Nanobody replacements against citrate lyase acyl carrier protein

A phenylalanine on a helix of the target, bacterial citrate lyase acyl carrier protein, sits among side chains from the starting nanobody's framework and all three of its binding loops (CDR1, CDR2 and CDR3). All structures and binding effects described here are computed, not measured in a laboratory.

Target sequence: MISVGTTESNDCLISVKKHKKLEIFFINEEENPYANHIKKLINDYCLDNNHSNVFIEINDKGALDFCILARLKTALERLEK

Starting nanobody: QVQLVESGGGSVQAGGSLRLSCAASGYTIGDKATAWFRQAPGKGDERVAVIFPNGGGTNYADSVKGRFTISQDNAKNTVYLQMNSLKPEDTALYYCASEKGESPHRLTLNWGQGTQVTVSS

Structure prediction before any mutation:
């Protein structure tokens, strides 16, 4: 898997690998009140940018949406190299 | 109360440089991510640069990579955007954004009013 980001406060760690479909796994989902919002954010980014065969794991430590998207973009770009 | 005030915009000729400032209050800039966005006439918002919290690095849009540098001065609680080798297509209203401090909602970012950058050929 390719990982981008950190698990420091207010950041997130995004890990990606090639997969047979788009699948999003949220680490400790039940402990994060924004998990559904964040999964939707990631799903929408992937649909808008034609990423359909990836597994995406996120460990969120309170990251803002633009932080999540910046980490995600970098991870997916590295996966496609 | 989180507030962001942009400054440093202006008019320059192509190839010139400007440094934008985003002075923050109500939170500590190193603890939160800060982003610079721009809106050109007739275009949607573009995220041009991000500085990640806790020394987590920086990220740039492909259109500005190698020309723009985001940085911060913790003593002044200010985030900067150094813009070099400016092009007419960099003409836009530039604003910074960060977390609303106490807000649990990710859609309620604090935005400054922006600072205009105009690059003539």
């Amino acid at each position: 898997m390719i990982s981008v980001g950190t698990t420091e406060s207010n950041d997130c760690l995004i890990s990606v690998k090639k997969h047979k479909k788009l699948e999003i796994f949220f680490i400790n989902e039940e402990e994060n009140p924004y998990a559904n919002h964040i999964k939707k954010l990631i799903n929408d980014y992937c649909l808008d940018n034609n990423h359909s065969n990836v597994f995406i794991e996120i460990n969120d430590k309170g990251a803002l949406d633009f932080c999540i998207l910046a980490r995600l973009k970098t991870a997916l770009e590295r996966l496609e190299k | 109360q989180v507030q962001l005030v942009e400054s440093g915009g202006g008019s320059v000729q192509a190839g010139g440089s400007l440094r934008l400032s985003c002075a923050a209050s109500g939170y500590t800039i190193g603890d939160k991510a800060t982003a610079w966005f721009r809106q050109a006439p007739g275009k949607g918002d573009e995220r041009v640069a991000v500085i990640f919290p806790n020394g987590g690095g920086t990220n740039y849009a492909d259109s500005v990579k190698g020309r723009f540098t985001i940085s911060q001065d913790n003593a002044k609680n200010t985030v900067y955007l150094q813009m070099n080798s400016l092009k007419p297509e960099d003409t836009a209203l530039y604003y910074c954004a960060s977390e609303k401090g106490e807000s649990p909602h990710r859609l309620t970012l604090n935005w400054g009013q922006g600072t205009q950058v105009t690059v003539s050929s």

Residues are numbered sequentially along each chain, not by an antibody scheme, which makes that phenylalanine Phe66. Every replacement is made in the binder, on the best design so far, and is judged against that design.

1. What does E99N do in CDR3? Prediction: It is very helpful, and is carried forward. Binder Glu99 rests against target Leu64, and so does the asparagine. Since the contact is unchanged, the gain may come from placing a shorter, uncharged side chain beside a hydrophobic residue.

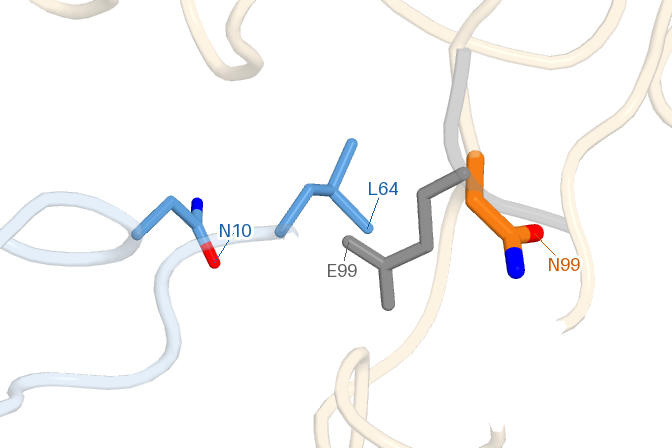
E99N near target Asn10 and Leu64, with the old side chain gray, the new one orange and target residues blue. These views use one predicted model apiece and draw its polar contacts as dashes; the text follows the consensus of the predictions, so the two can differ.

2. How does H105Y, a larger ring in CDR3, fare? Prediction: The replacement is very harmful. Both histidine and tyrosine lie against target Tyr34, so the contacts do not explain the difference. The binder keeps His105.

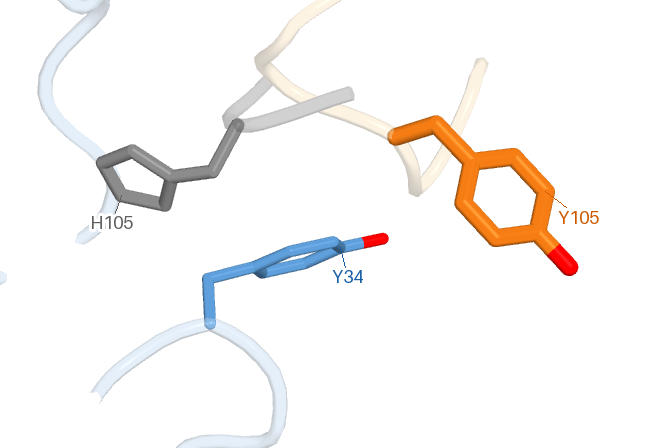
H105Y beside target Tyr34, with the old binder laid onto the new pose.

3. What follows from N54V in CDR2? Prediction: This is strongly harmful. Binder Asn54 touches target Glu8 and hydrogen bonds to the backbone of target Ser9, whereas valine makes no lasting contact. Its side chain cannot form that bond, which probably loosens the hold on this target loop.

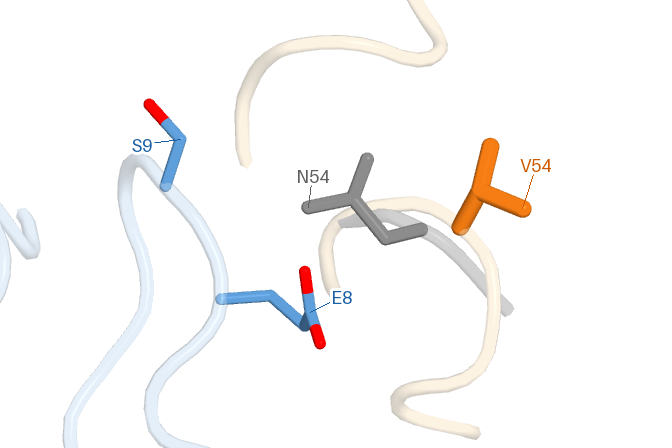
N54V with target Glu8 and Ser9.

4. What if G56D adds an acidic side chain to CDR2? Prediction: The effect is very harmful. Binder Gly56 hydrogen bonds through its backbone to target Arg71. Aspartate forms a salt bridge with that arginine and touches target Thr6, but it also sits near the negative target Asp11, and binder Asn54 loses contact with target Glu8. Repulsion, or the loss of glycine's flexibility, may outweigh the salt bridge.

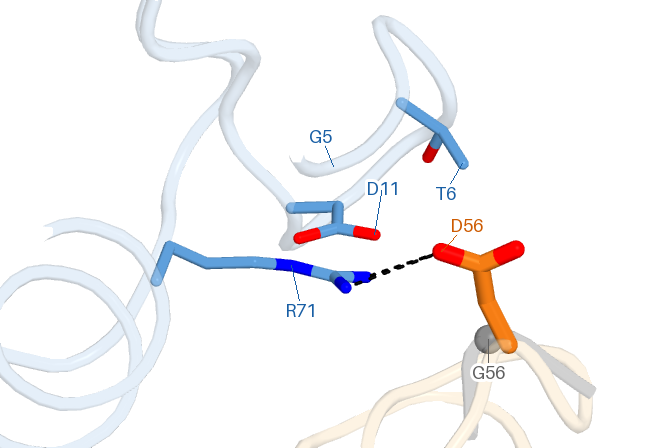
G56D among target Gly5, Thr6, Asp11 and Arg71.

5. How does A35I+L109D, spanning CDR1 and CDR3, turn out? Prediction: The pair is very harmful. Binder Ala35 and Leu109 both touch target Phe66, and the new design cannot be placed reliably on the target. Crowding by isoleucine and a charge beside the ring are both plausible causes, but neither is isolated.

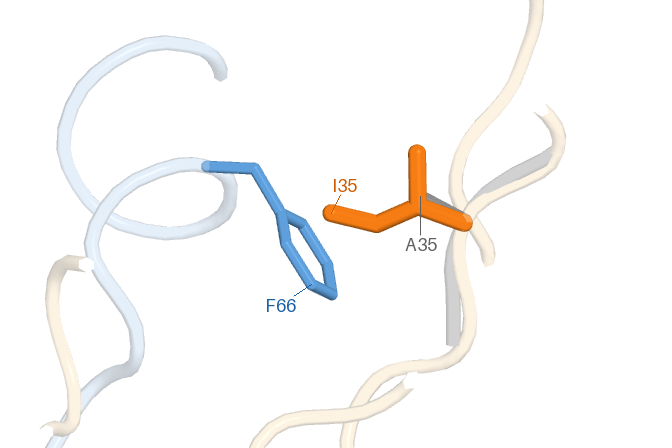
A35I beside target Phe66, with the variant laid onto the earlier design's pose.

6. What comes of K100G, which removes a CDR3 side chain? Prediction: It is helpful, and Gly100 joins Asn99 in the best design so far. Neither lysine nor glycine has a steady contact with the target, so any explanation is indirect. Glycine might let the loop settle more easily.

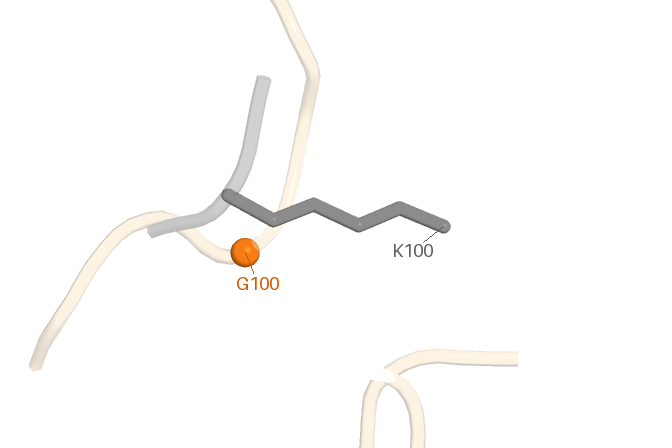
K100G, with no target residue close enough to be drawn.

7. Does P104R in CDR3 make a difference? Prediction: It is harmless but brings no clear gain, so the binder keeps Pro104. The proline has no persistent contact at this stage, while the arginine hydrogen bonds through its backbone to target Tyr34. That bond makes no use of the new side chain.

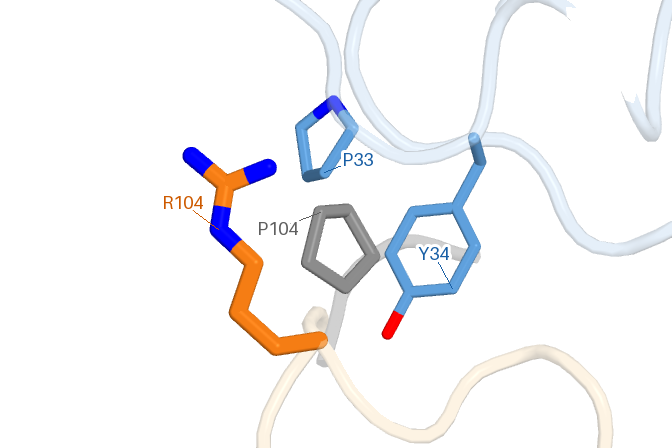
P104R near target Pro33 and Tyr34, with the old binder laid onto the new pose.

8. What happens with N59L in CDR2? Prediction: Leucine here is very harmful. Binder Asn59 touches target Ala70 and hydrogen bonds to target Thr74. No dependable pose emerges for the new design, so its contacts are unknown, but losing a polar group at this spot is a possible cause.

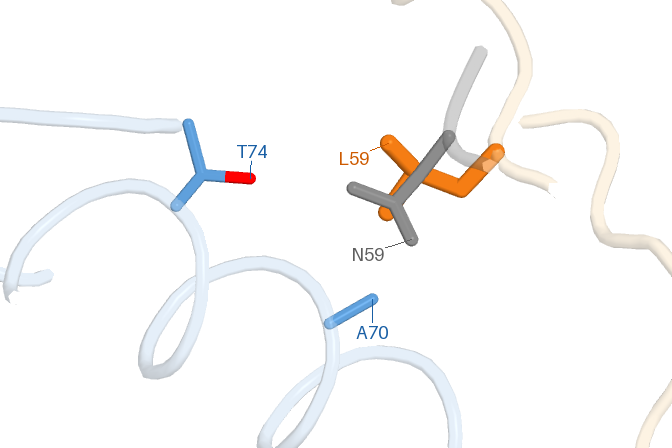
N59L with target Ala70 and Thr74.

9. How does CDR2 respond to P53H? Prediction: The change is strongly harmful. Binder Pro53 lies against target Asn10 and Asp11; histidine keeps the former and bonds to the backbone of target Ser9. Binder Asn54 loses its own Ser9 bond and its contact with target Glu8, while binder Ala33 leaves target Cys67. New contacts with target Ala70 and Glu77 apparently fail to offset this disturbance.

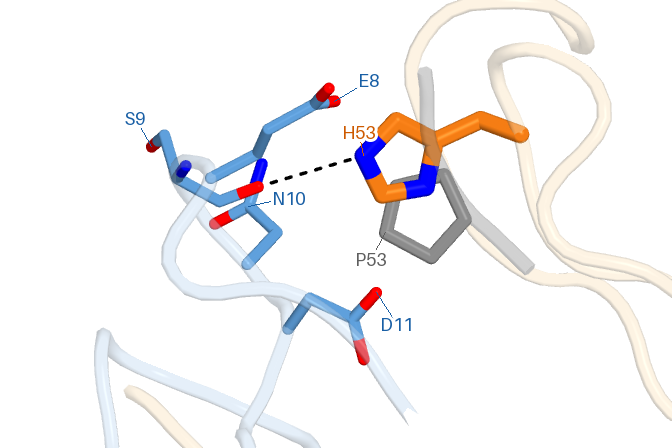
P53H alongside target Glu8, Ser9, Asn10 and Asp11.

10. What is the effect of N54D+S98R, which puts charges in CDR2 and CDR3? Prediction: Together they are very harmful, and the resulting pose is uncertain. Aspartate lacks the hydrogen-donating amide with which binder Asn54 may bond to target Ser9. Binder Ser98 only grazes target Leu64 and Phe66, and arginine may be too bulky there. Either replacement could be responsible.

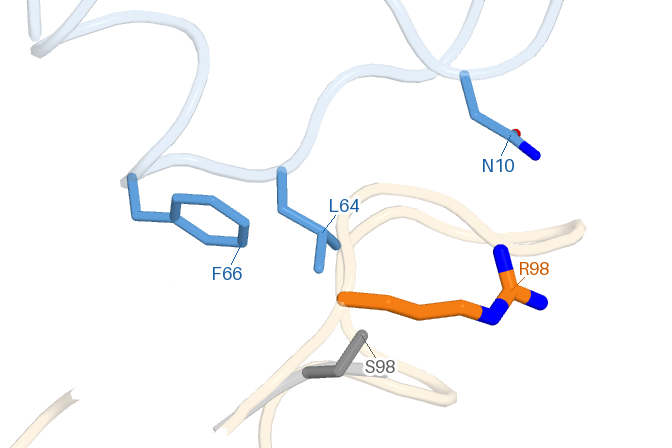
S98R near target Asn10, Leu64 and Phe66.

11. Where does K32N+N59E, in CDR1 and CDR2, lead? Prediction: The combination is helpful, and both replacements are carried forward. Binder Asn32 keeps the lysine's contact with target Asn10 and adds target Leu64. Binder Glu59 still touches target Ala70, but trades the hydrogen bond to target Thr74 for a salt bridge with target Lys73. Both changes look reasonable, though neither can be credited alone.

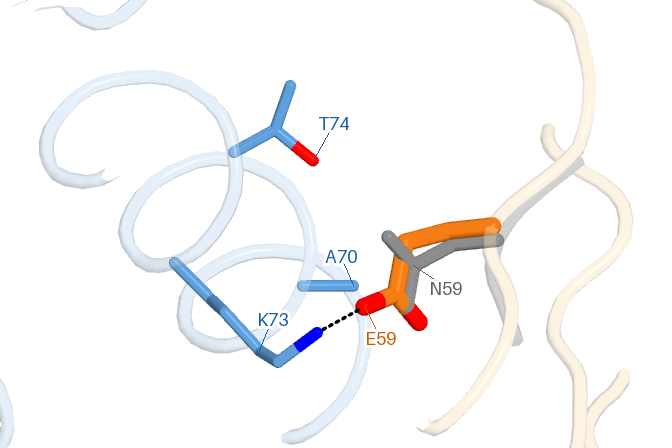
N59E with target Ala70, Lys73 and Thr74.

12. What does L109Q do in CDR3? Prediction: It is very harmful. Glutamine touches target Leu64 and Phe66 just as leucine does, but binder Asn32 loses its contacts with target Asn10 and Leu64. A polar amide is probably a poor substitute for leucine against this hydrophobic patch.

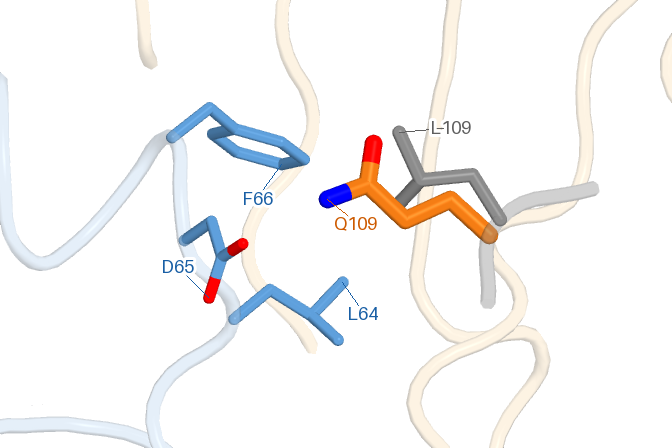
L109Q beside target Leu64, Asp65 and Phe66.

13. How does the design with A35E+R106S fare? Prediction: This pairing is strongly harmful. Binder Glu35 still meets target Phe66, but binder Phe37 no longer does, and binder Arg47 and Pro53 lose target Ala70 and Asn10, respectively. Binder Arg106 by now only brushes target Tyr34 and Lys61 to Leu64, and serine just grazes target Asp65. A charge beside Phe66 is a plausible culprit, though it is not tested alone.

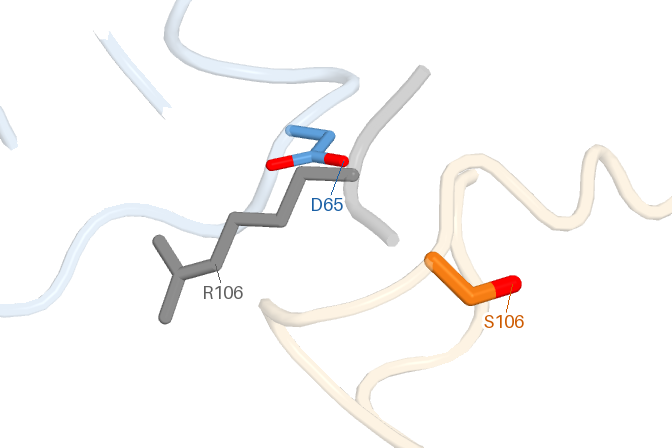
R106S near target Asp65, with the old binder laid onto the new pose.

14. What if N99E restores the original glutamate? Prediction: The reversal is very harmful. Either residue touches target Leu64, but with glutamate, binder Leu107 loses contact with target Tyr34. This agrees with design 1 and suggests that the preference for asparagine survives the intervening replacements.

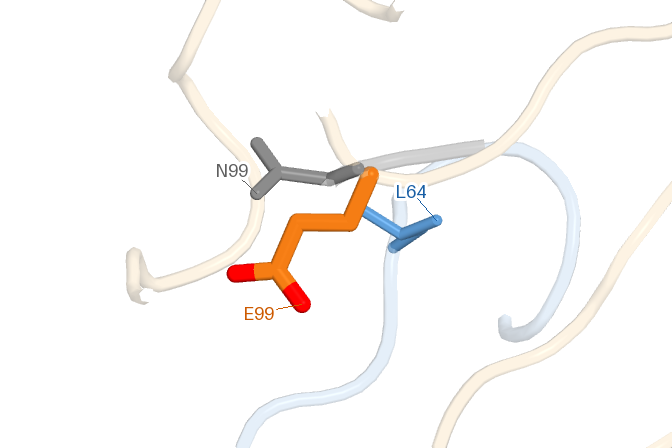
N99E beside target Leu64.

15. What comes of F52Y, which adds a hydroxyl in CDR2? Prediction: The addition is very harmful. Tyrosine keeps the phenylalanine's contacts with target Cys67, Ala70 and Arg71, and bonds to the Arg71 backbone. Binder Glu59 gains a bond to target Thr74 but leaves Ala70, and binder Pro104 loses the backbone bond it now makes to target Tyr34. Fitting the hydroxyl may shift the interface unfavorably.

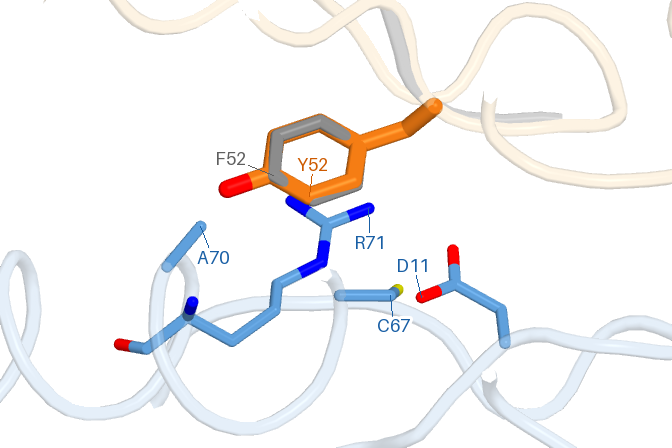
F52Y among target Asp11, Cys67, Ala70 and Arg71.

16. How does CDR3 take L107V+L109R? Prediction: The result is strongly harmful. Binder Leu107 lies against target Tyr34 and His37, and binder Leu109 against target Leu64 and Phe66. Neither new residue holds a steady contact, and binder Asn32 also loses its partners. Valine may be too short and arginine too polar, but their effects cannot be separated.

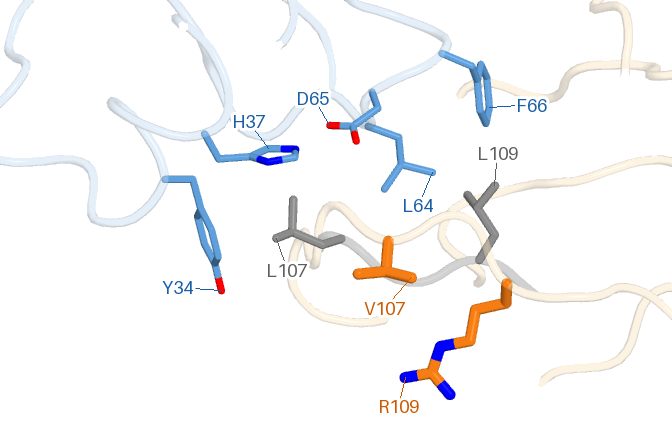
L107V+L109R with target Tyr34, His37, Leu64, Asp65 and Phe66.

17. And what about L107M? Prediction: Methionine is harmless, leaving things much as they are, and the binder retains Leu107. Both side chains reach target Tyr34 and His37, which suggests that this surface accepts more than one hydrophobic shape of sufficient length.

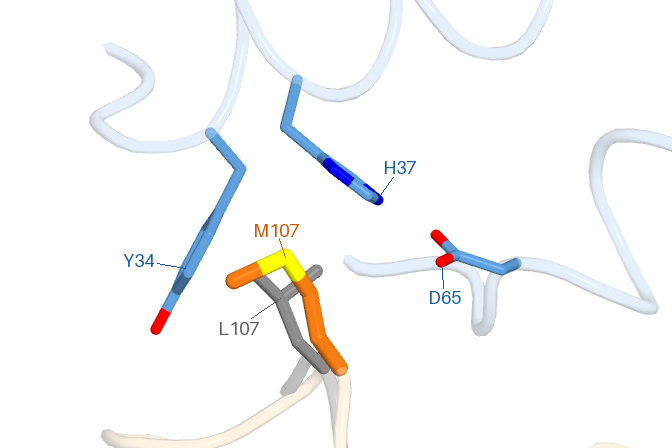
L107M near target Tyr34, His37 and Asp65.

18. What happens when N32Y+H105Y places tyrosines in CDR1 and CDR3? Prediction: The pair is harmful. Binder Tyr32 keeps target Asn10 but loses target Leu64. Where binder His105 only skims target Tyr34, tyrosine rests against it and target Gly62, while binder Pro104 loses its backbone bond to Tyr34. Design 2 casts suspicion on H105Y, although its share here is unknown.

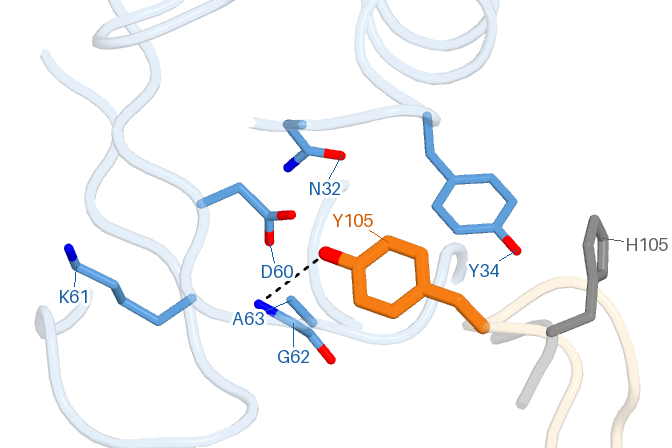
H105Y with target Asn32, Tyr34 and Asp60 to Ala63.

19. What does F52L, an aliphatic side chain in place of a ring, do in CDR2? Prediction: It is very harmful. Leucine keeps target Cys67 and Arg71 but misses target Ala70. Binder Arg47 also leaves Ala70, binder Pro53 loses target Asn10, and binder Pro104 loses its bond to target Tyr34. New contacts with target Phe66 and Lys73 do not compensate, perhaps because the flat ring fits this helix more fully.

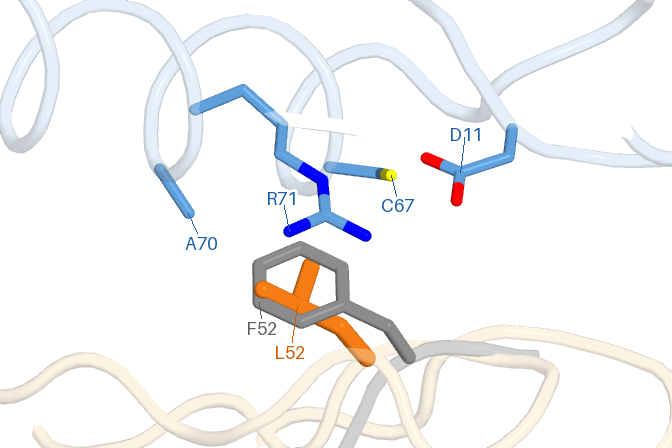
F52L among target Asp11, Cys67, Ala70 and Arg71.

The best design overall is design 11, which carries K32N+N59E+E99N+K100G. Together these replacements are predicted to be very helpful relative to the start, and the interface is modelled with confidence.

Final sequence: QVQLVESGGGSVQAGGSLRLSCAASGYTIGDNATAWFRQAPGKGDERVAVIFPNGGGTEYADSVKGRFTISQDNAKNTVYLQMNSLKPEDTALYYCASNGGESPHRLTLNWGQGTQVTVSS

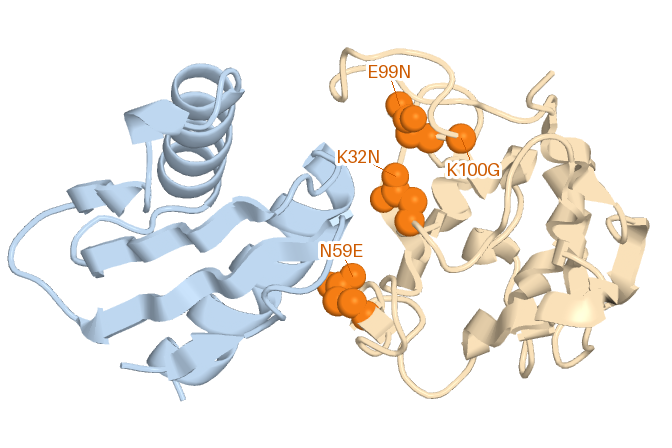
The whole final complex, with the target pale blue, the binder pale orange and side chains that differ from the start shown as orange spheres.

The predictions favor a hydrophobic surround for target Phe66, supplied by binder Ala33, Ala35, Phe37, Val50 and Leu109. Beside it, they favor binder Phe52 over tyrosine or leucine against target Cys67, Ala70 and Arg71. Target Tyr34 and His37 accept leucine or methionine at binder position 107.

Around this core, the predictions favor binder Pro53 and Asn54 along target Glu8 to Asp11, and binder Gly56 beside target Arg71. Binder position 59 appears to need a polar group that can reach target Thr74 or Lys73, with glutamate favored in combination with binder Asn32. In CDR3, neutral Asn99 is preferred to glutamate beside target Leu64, and Gly100 to lysine.

The predictions argue against polar or charged side chains at binder position 109, acids at 56 and 99, and tyrosine at 105. Larger residues at 35 are also suspect, though tried only alongside other replacements. An added hydrogen bond or salt bridge is not enough on its own: G56D, P53H and F52Y each make one, yet each costs contacts elsewhere and is predicted to be very harmful.